Side-chain changes in a minibinder against a DUF3577 protein

A phenylalanine sits on a strand of our target, a DUF3577 domain-containing protein from Gammaproteobacteria, offering an aromatic ring in a site otherwise rich in charge. The rest of the site includes a strand bearing arginines, the adjoining loops and a short stretch of helix.

The target sequence is: MSEKSYFDLHITGLGYVNRVREVRPKRGEPFLACDVVAIHGDAEQPERTRFDCRVAGQEAQRLVEAMPTHLEQNRKVLIGFKLGDLYAESFTYADGEKAGETGISLKARLLKISWVRIDGEKVYPPVEARNQETA

The starting design, a 65-residue minibinder, is: NNYDWKELAERVEARVRREFPGAEGEFVILQYLVPDSRAEYLLFEIFFWHKGIRFYRSGRVYFNQ

In silico complex, binder last:
């Protein structure tokens, strides 16, 4: 009996983390979410794409849970990321300045954080873990 | 603060149904920033259907209202 394979569609890159929050849906269990603003394109004129992410990886959850302290101090939190399960949702704004307009949200799962820099200083992986790396 | 997530979600849905009679919401997102002991509200986001259109609304839901 063969094992069922999983087809992957991943996005890797770097981006800033914002709006760390606990989401409590009406049905289902609470989960951790954040915005990831990916930086891409021409280095002289970089573009930004915002992803509304559910934090899915165990290590990613631990790292993101520590970020609100830095964000409250207006520090910039930059990560190397891997996202999965990308999809788009459309909606109509019910009120406010954009009432009646169509919005689009890009949603993904934050699967892995490979490194973290806070105000430019690398804080993950720790120095001990980097020195133990054999590759 | 201790708060009742079900009660807060029901208040958000009730506000939507007052403005959009017959609206049906499948999902209420209560959003909060970690931790601020001075916080008097949660941020919410709701998607709901009304007359075949999927609407989005966000706002604040205050504790003890």
């Amino acid at each position: 009996m063969s094992e069922k394979s999983y087809f992957d569609l991943h996005i890797t890159g770097l981006g800033y983390v914002n709006r760390v929050r606990e989401v409590r849906p009406k049905r289902g269990e609470p989960f951790l979410a954040c915005d990831v603003v990916a930086i891409h394109g021409d280095a002289e004129q970089p573009e930004r794409t915002r992803f509304d992410c559910r934090v899915a990886g165990q290590e990613a959850q631990r790292l993101v849970e520590a970020m609100p302290t830095h964000l409250e101090q207006n520090r910039k939190v930059l990560i190397g990321f891997k996202l999965g399960d990308l999809y788009a949702e459309s909606f109509t704004y019910a009120d406010g300045e954009k009432a009646g307009e169509t919005g689009i949200s890009l949603k993904a799962r934050l699967l892995k954080i490979s490194w973290v820099r806070i105000d430019g200083e690398k804080v993950y992986p720790p120095v001990e873990a980097r020195n133990q790396e054999t590759a | 603060n201790n708060y009742d997530w079900k009660e807060l979600a029901e208040r958000v849905e009730a506000r939507v149904r007052r403005e959009f009679p017959g609206a049906e919401g499948e999902f209420v997102i209560l959003q909060y920033l970690v931790p601020d002991s001075r916080a008097e509200y949660l941020l919410f986001e709701i998607f709901f259907w009304h007359k075949g259109i999927r609407f989005y609304r966000s706002g604040r839901v205050y504790f003890n209202q």

Nothing here is measured in a lab: structures and outcomes alike are computed predictions.

That phenylalanine is the target's Phe91, and the binder's Phe47 and Tyr56 start out resting against it. The binder's third strand pairs with the target backbone at Thr92 and Ala94. Binder residues Glu13, Glu45, Arg54 and Arg57 form salt bridges with the target's Lys26, Arg19, Glu89 and Asp95, respectively. Each mutant is made from, and compared with, the best binder so far, called the working design.

If the binder takes on F47W and Y56Q, its engagement with the target will likely be greatly impaired. Before the changes, Phe47 on its second strand and Tyr56 on its third share the target's Phe91, and Tyr56 also lies against target Tyr93. The mutant cannot be placed reliably, so its contacts are unknown. Glutamine gives up an aromatic face and tryptophan needs extra room, so either could be responsible.

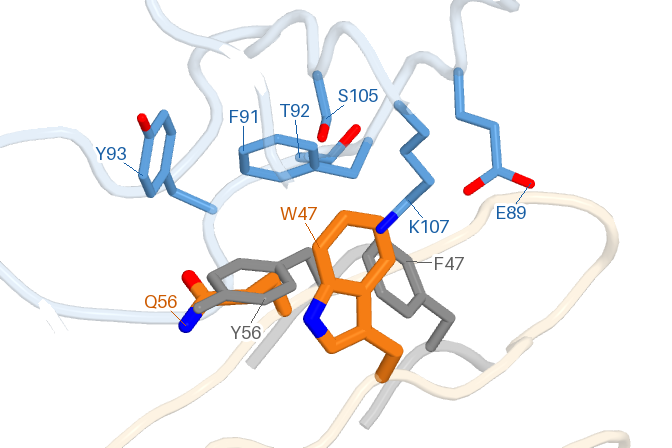
Y56Q and F47W near target Phe91 and Tyr93, with old side chains in gray, new ones in orange and target residues in blue. The close-ups each come from a single predicted structure, whose polar contacts are dashed; a bond that most other predictions lack is treated as absent in the text.

Adding Y32E to the binder should make binding much weaker. Tyr32, in a binder loop, only grazes the target's Val20 and Arg21, yet with glutamate there no trustworthy complex emerges. Such light contacts hardly explain the size of the loss, though the position may prefer an uncharged side chain with some nonpolar surface.

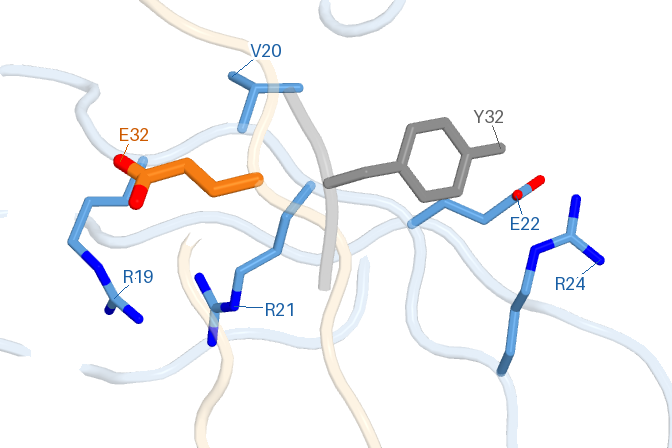
Y32E beside target Val20, Arg21 and Glu22.

R54Y is predicted to render the binder far less potent at binding the target. On the binder's third strand, Arg54 forms a salt bridge with target Glu89 and hydrogen-bonds to the backbone of target Ser90 and Thr92. The mutant has no dependable docked position. Tyrosine cannot supply the positive charge, which suggests that the pairing with Glu89 helps seat this strand.

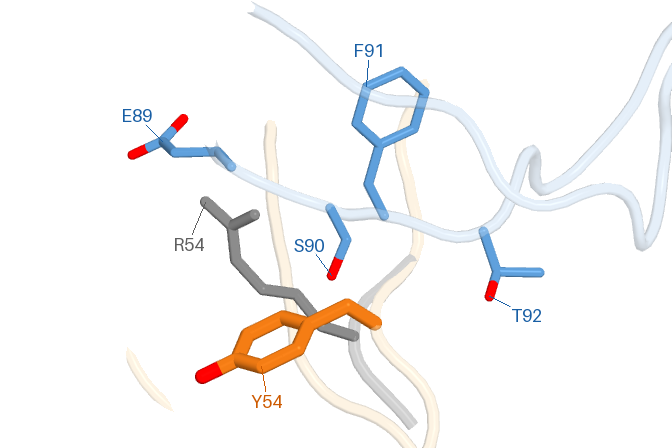
R54Y near target Glu89 and Ser90, with the mutant laid onto the earlier design's pose.

With V28D, the binder's engagement will likely be impaired. Val28, on its first strand, brushes the target's Arg24 and Pro25. Aspartate finds no lasting partner despite the nearby arginine, and binder Val34 loses its contact with target Pro68. Aspartate is a much poorer strand former than valine, which may be the cost.

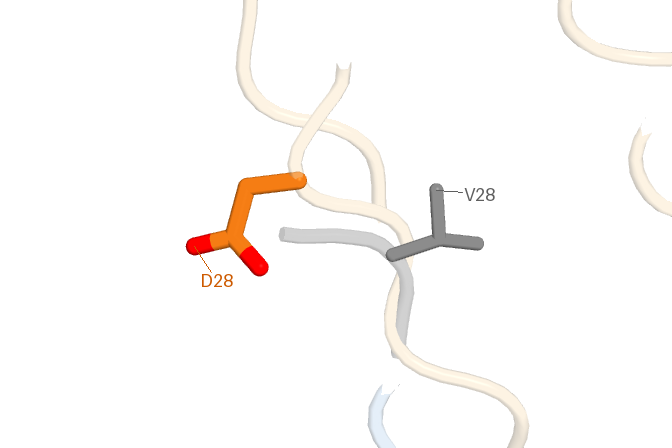
V28D, with no target residue close enough to be drawn.

Adding E13K and R57K should weaken binding. Glu13, in the binder's first helix, pairs with target Lys26, and reversing its charge removes that salt bridge. On the third strand, Lys57 keeps the bridge that arginine makes to target Asp95. Elsewhere, binder Glu19 comes near the like-charged Asp95, and binder Val34 leaves target Pro68. The charge reversal is the more obvious suspect, but neither change is tested alone.

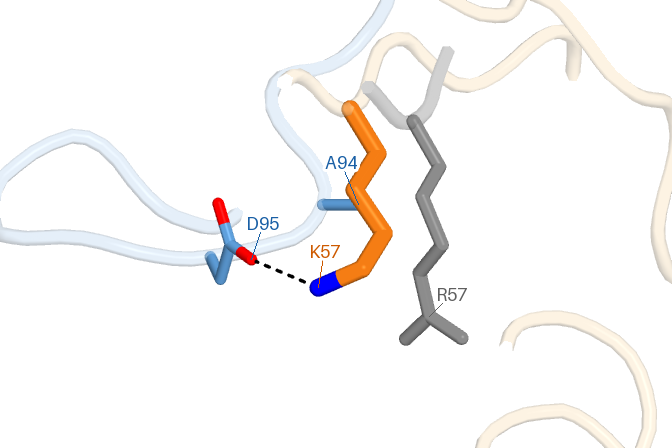
R57K beside target Ala94 and Asp95.

V34P is expected to make the binder far more potent. Valine in this binder loop touches only Pro68 of the target helix, whereas proline nestles against Pro68, Thr69 and Glu72. Farther away, binder Trp5 gains packing and a hydrogen bond with target Glu22, and binder Glu26 pairs backbone to backbone with target Lys26. Proline restricts its own backbone, so it may hold the loop in a shape that fits the helix. V34P enters the working design.

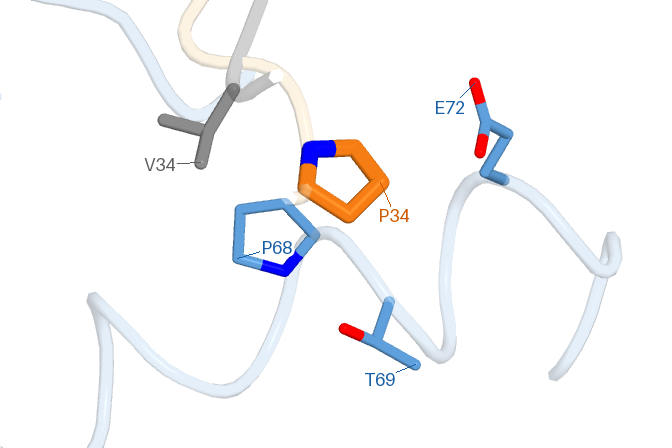
V34P against target Pro68, Thr69 and Glu72.

If the binder takes on E45F and F55N, its engagement will likely be severely impaired. In the working design, Glu45 on the second strand bridges to the target's Arg19 and Arg21, while Phe55 on the third covers target Thr92 and Ala94. The mutant yields no reliable arrangement. It lacks both a complementary charge and a nonpolar cover, and their effects cannot be separated.

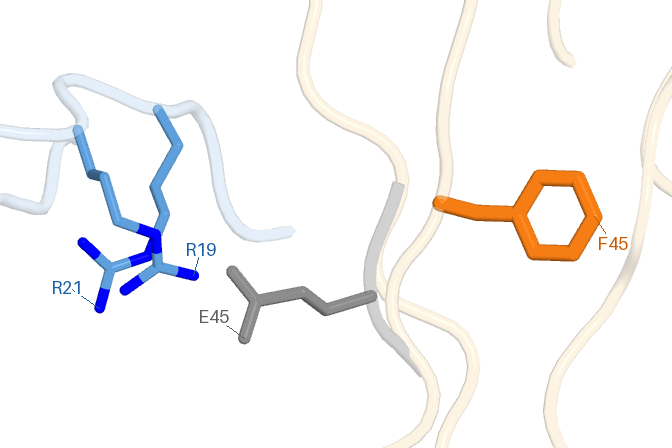
E45F near target Arg19 and Arg21, with the mutant laid onto the earlier design's pose.

Introducing P34A and R54Y should make binding much weaker. The binder's Ala34 keeps only a glancing contact with Glu72 on the target helix. Its Tyr54 lies against target Glu89 and Phe91 and retains the backbone bond to Thr92, but loses the salt bridge and the bond to Ser90. The contacts that binder Trp5 and Glu26 gained with proline also vanish. New packing by binder Val28 and Leu30 apparently cannot compensate.

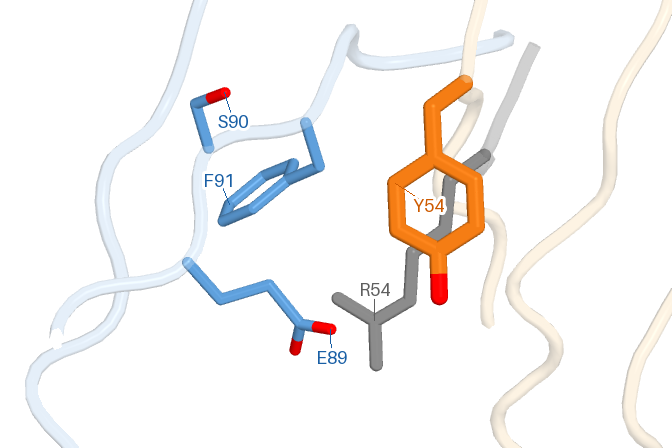
R54Y beside target Glu89, Ser90 and Phe91.

Q31D is predicted to leave the binder far less potent. Gln31, on its first strand, skims the target's Val20 and Arg21. Aspartate skims only Arg21, and binder Trp5 stops packing against target Glu22. These small shifts do not account for so large a drop. As at position 28, aspartate may sit badly in the strand, even with an arginine nearby.

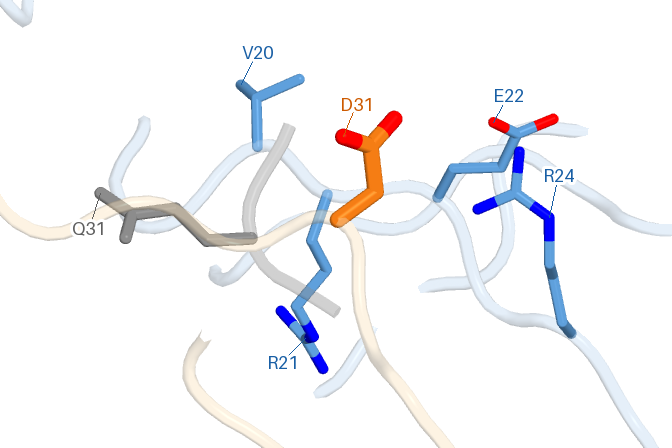
Q31D near target Val20, Arg21 and Glu22.

With E45P and R54A, engagement will likely be greatly impaired. The binder gives up the acid facing target Arg19 and Arg21 along with the base facing target Glu89, and its position on the target becomes uncertain. Proline also lacks the backbone amide hydrogen used in strand pairing, so it may disturb the binder's second strand.

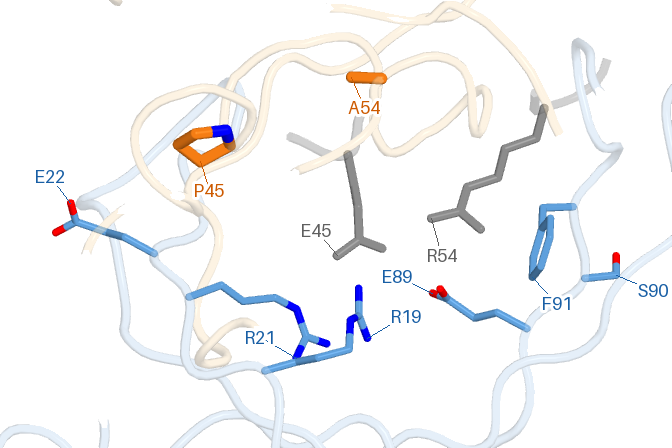
R54A and E45P near target Glu89, Arg19 and Arg21, with the mutant laid onto the earlier design's pose.

Adding V28A and Y32R should make binding weaker. In the current working design, binder Val28 and Tyr32 make backbone hydrogen bonds to target Arg24 and Val20, respectively, and the mutant keeps them. Tyr32 also lies among the target's Val20, Arg21, Leu32, Glu65 and Pro68, and arginine reaches all but Glu65. A positive charge beside Arg21 may be unwelcome, or alanine may support the strand less well.

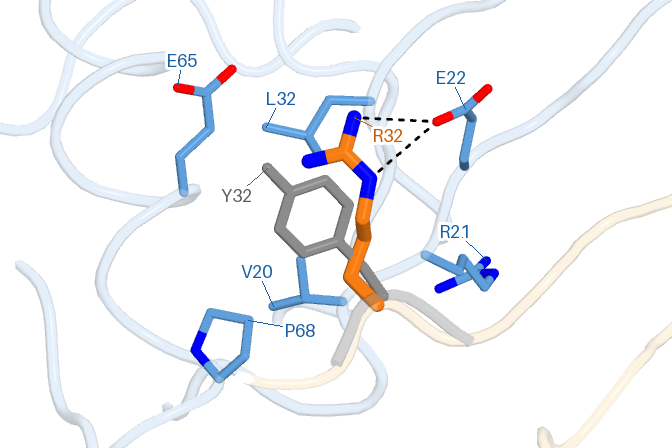
Y32R among target Val20, Arg21, Leu32, Glu65 and Pro68.

W5L with F27E is predicted to render the binder more potent. Trp5, in its first helix, hydrogen-bonds to target Glu22 and rests on Glu22 and Arg24, which leucine scarcely reaches. On the binder's first strand, Glu27 lies against target Val23 and Pro25, as phenylalanine does. The contacts do not explain the gain, although an acid might suit this generally basic stretch of the target. Both changes join the working design.

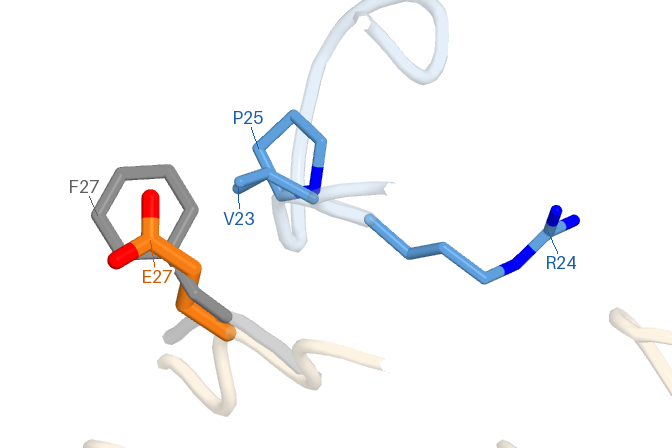
F27E beside target Val23, Arg24 and Pro25.

If the binder takes on F55Y, its engagement will likely be preserved. Either ring on its third strand covers the target's Thr92 and Ala94, and the added hydroxyl finds no new partner. The ring itself seems to provide the contact, and the working design keeps Phe55.

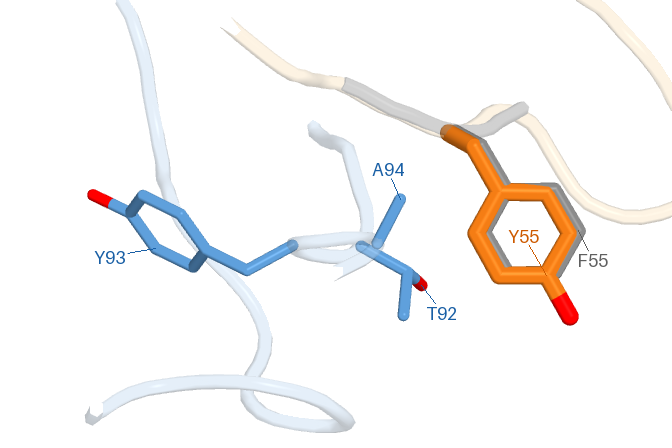
F55Y over target Thr92, Tyr93 and Ala94.

Adding Q31W and P34L should weaken binding sharply. The binder's Trp31 leans on target Arg19 and Arg21, making more contact than glutamine does, but binder Glu45 loses its bridge to Arg21. Leu34 trades proline's fit on the target helix for a faint touch on Glu72, and binder Ser37 loses its hydrogen bond to that residue. Gains elsewhere, including a bridge from binder Glu13 to target Lys26, appear insufficient. This fits a preference for proline, though tryptophan may share the blame.

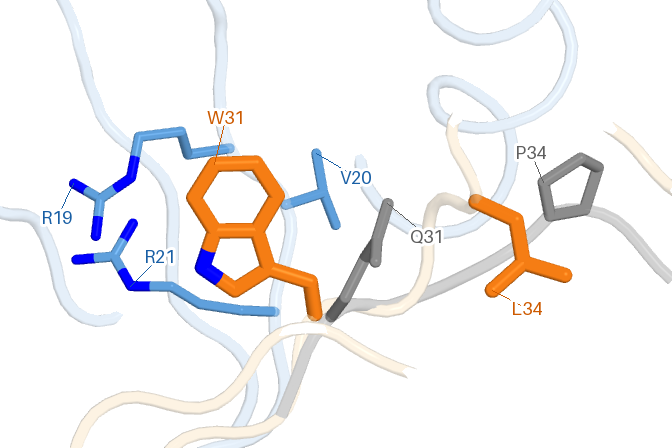
P34L and Q31W with target Arg19, Val20 and Arg21, the old binder laid onto the new pose.

G25I with Y32L is expected to render the binder more potent. Position 25, on its first strand, only grazes target Lys26 as either glycine or isoleucine. Binder Leu32 keeps the backbone bond to target Val20 and the packing against Val20 and Arg21, while exchanging the target's Leu32, Glu65 and Pro68 for Glu22. Isoleucine may stiffen the strand, or leucine may fit more neatly along the target. Both changes are carried forward.

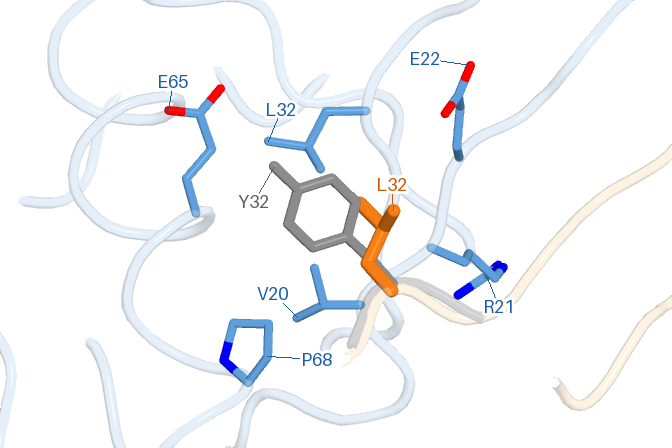
Y32L among target Val20, Arg21, Glu22 and Pro68.

With F47V, engagement will likely stay about the same. The smaller valine on the binder's second strand no longer reaches target Phe91, and binder Glu26 moves near the like-charged target Glu89. The ring at 47 thus looks dispensable, perhaps because binder Tyr56 still covers Phe91. The working design retains Phe47.

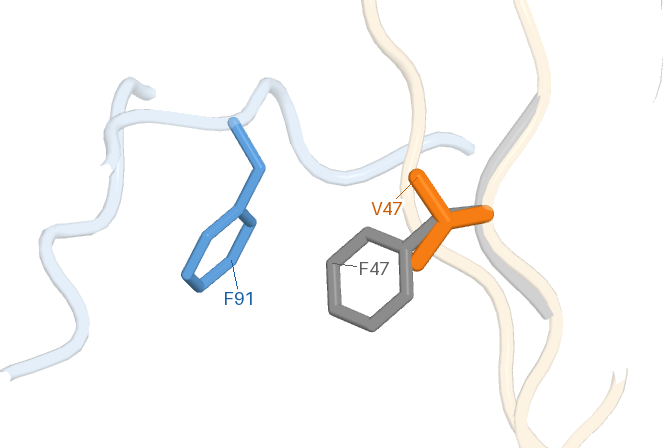
F47V beside target Phe91.

Adding V28Y and F47Y should make binding weaker. The binder's Tyr28 keeps the backbone bond to target Arg24 and now packs against it too, while Tyr47 stays on target Phe91. Binder Glu13 and Ile25 gain contacts with target Lys26, as does binder Phe48 with target Ala94. None of this explains the decline, so a busier interface need not be a better one.

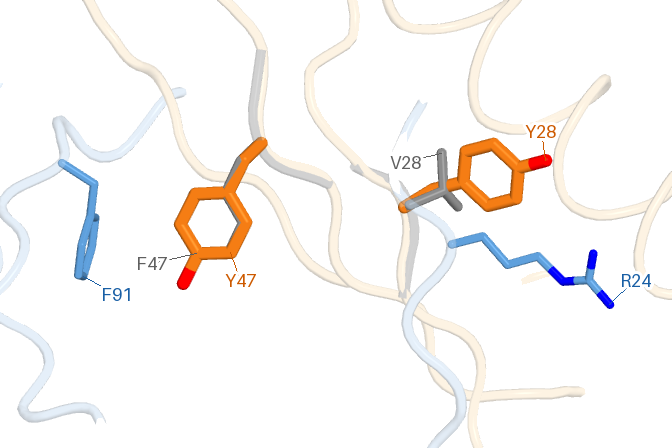
V28Y and F47Y with target Arg24 and Phe91.

L5P with R38P is predicted to leave the binder about as potent as before. Like leucine, Pro5 in its first helix only brushes target Glu22 and Arg24. Pro38, in a binder loop, just reaches target Glu72, whereas arginine has no stable contact. Binder Leu32 shifts from target Arg21 and Glu22 toward Pro68. Both changed positions seem peripheral, and neither change is kept.

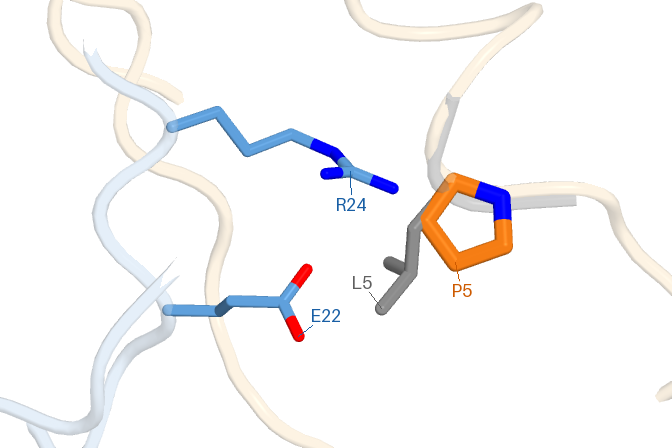
L5P near target Glu22 and Arg24.

The best design overall carries W5L, G25I, F27E, Y32L and V34P, and it is predicted to bind far better than the start.

Its sequence is: NNYDLKELAERVEARVRREFPGAEIEEVILQLLPPDSRAEYLLFEIFFWHKGIRFYRSGRVYFNQ

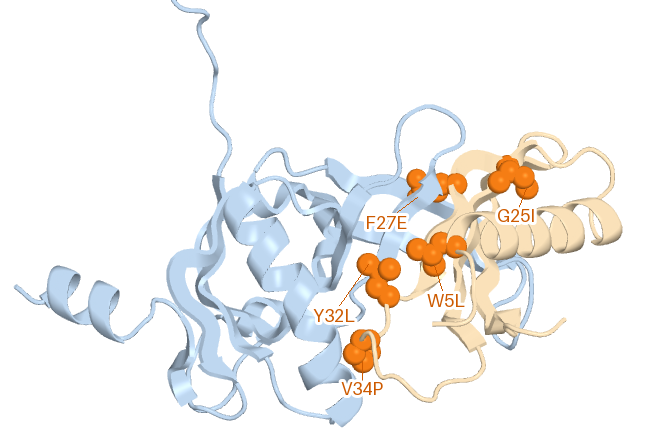
The whole final complex, with the target in pale blue, the binder in pale orange and side chains that differ from the start as orange spheres.

The predictions favor a binder that pairs its backbone with both stretches of target strand. Binder positions 26, 28, 30 and 32 run along the target from Lys26 to Val20, while positions 54 and 56 bond to target Thr92 and Ala94. Against the target helix they favor proline at binder position 34, the only improvement traced to a single change. They also favor arginine at 54, facing target Glu89. Evidence from paired changes supports an acid at 45 for target Arg19 and Arg21, a ring at 56 for target Phe91 and Tyr93, and a ring at 55, where phenylalanine and tyrosine serve about equally.

Binder position 32 fares best with an uncharged, largely nonpolar side chain such as leucine or tyrosine, while 47 tolerates valine. Leu5 with Glu27, and Ile25 with Leu32, are supported as pairs, and no mutant replacing Val28 or Gln31 does better. The predictions argue against aspartate at 28 or 31, charge at 32, and giving up Pro34 or the salt bridges at 45 and 54, even in exchange for extra packing.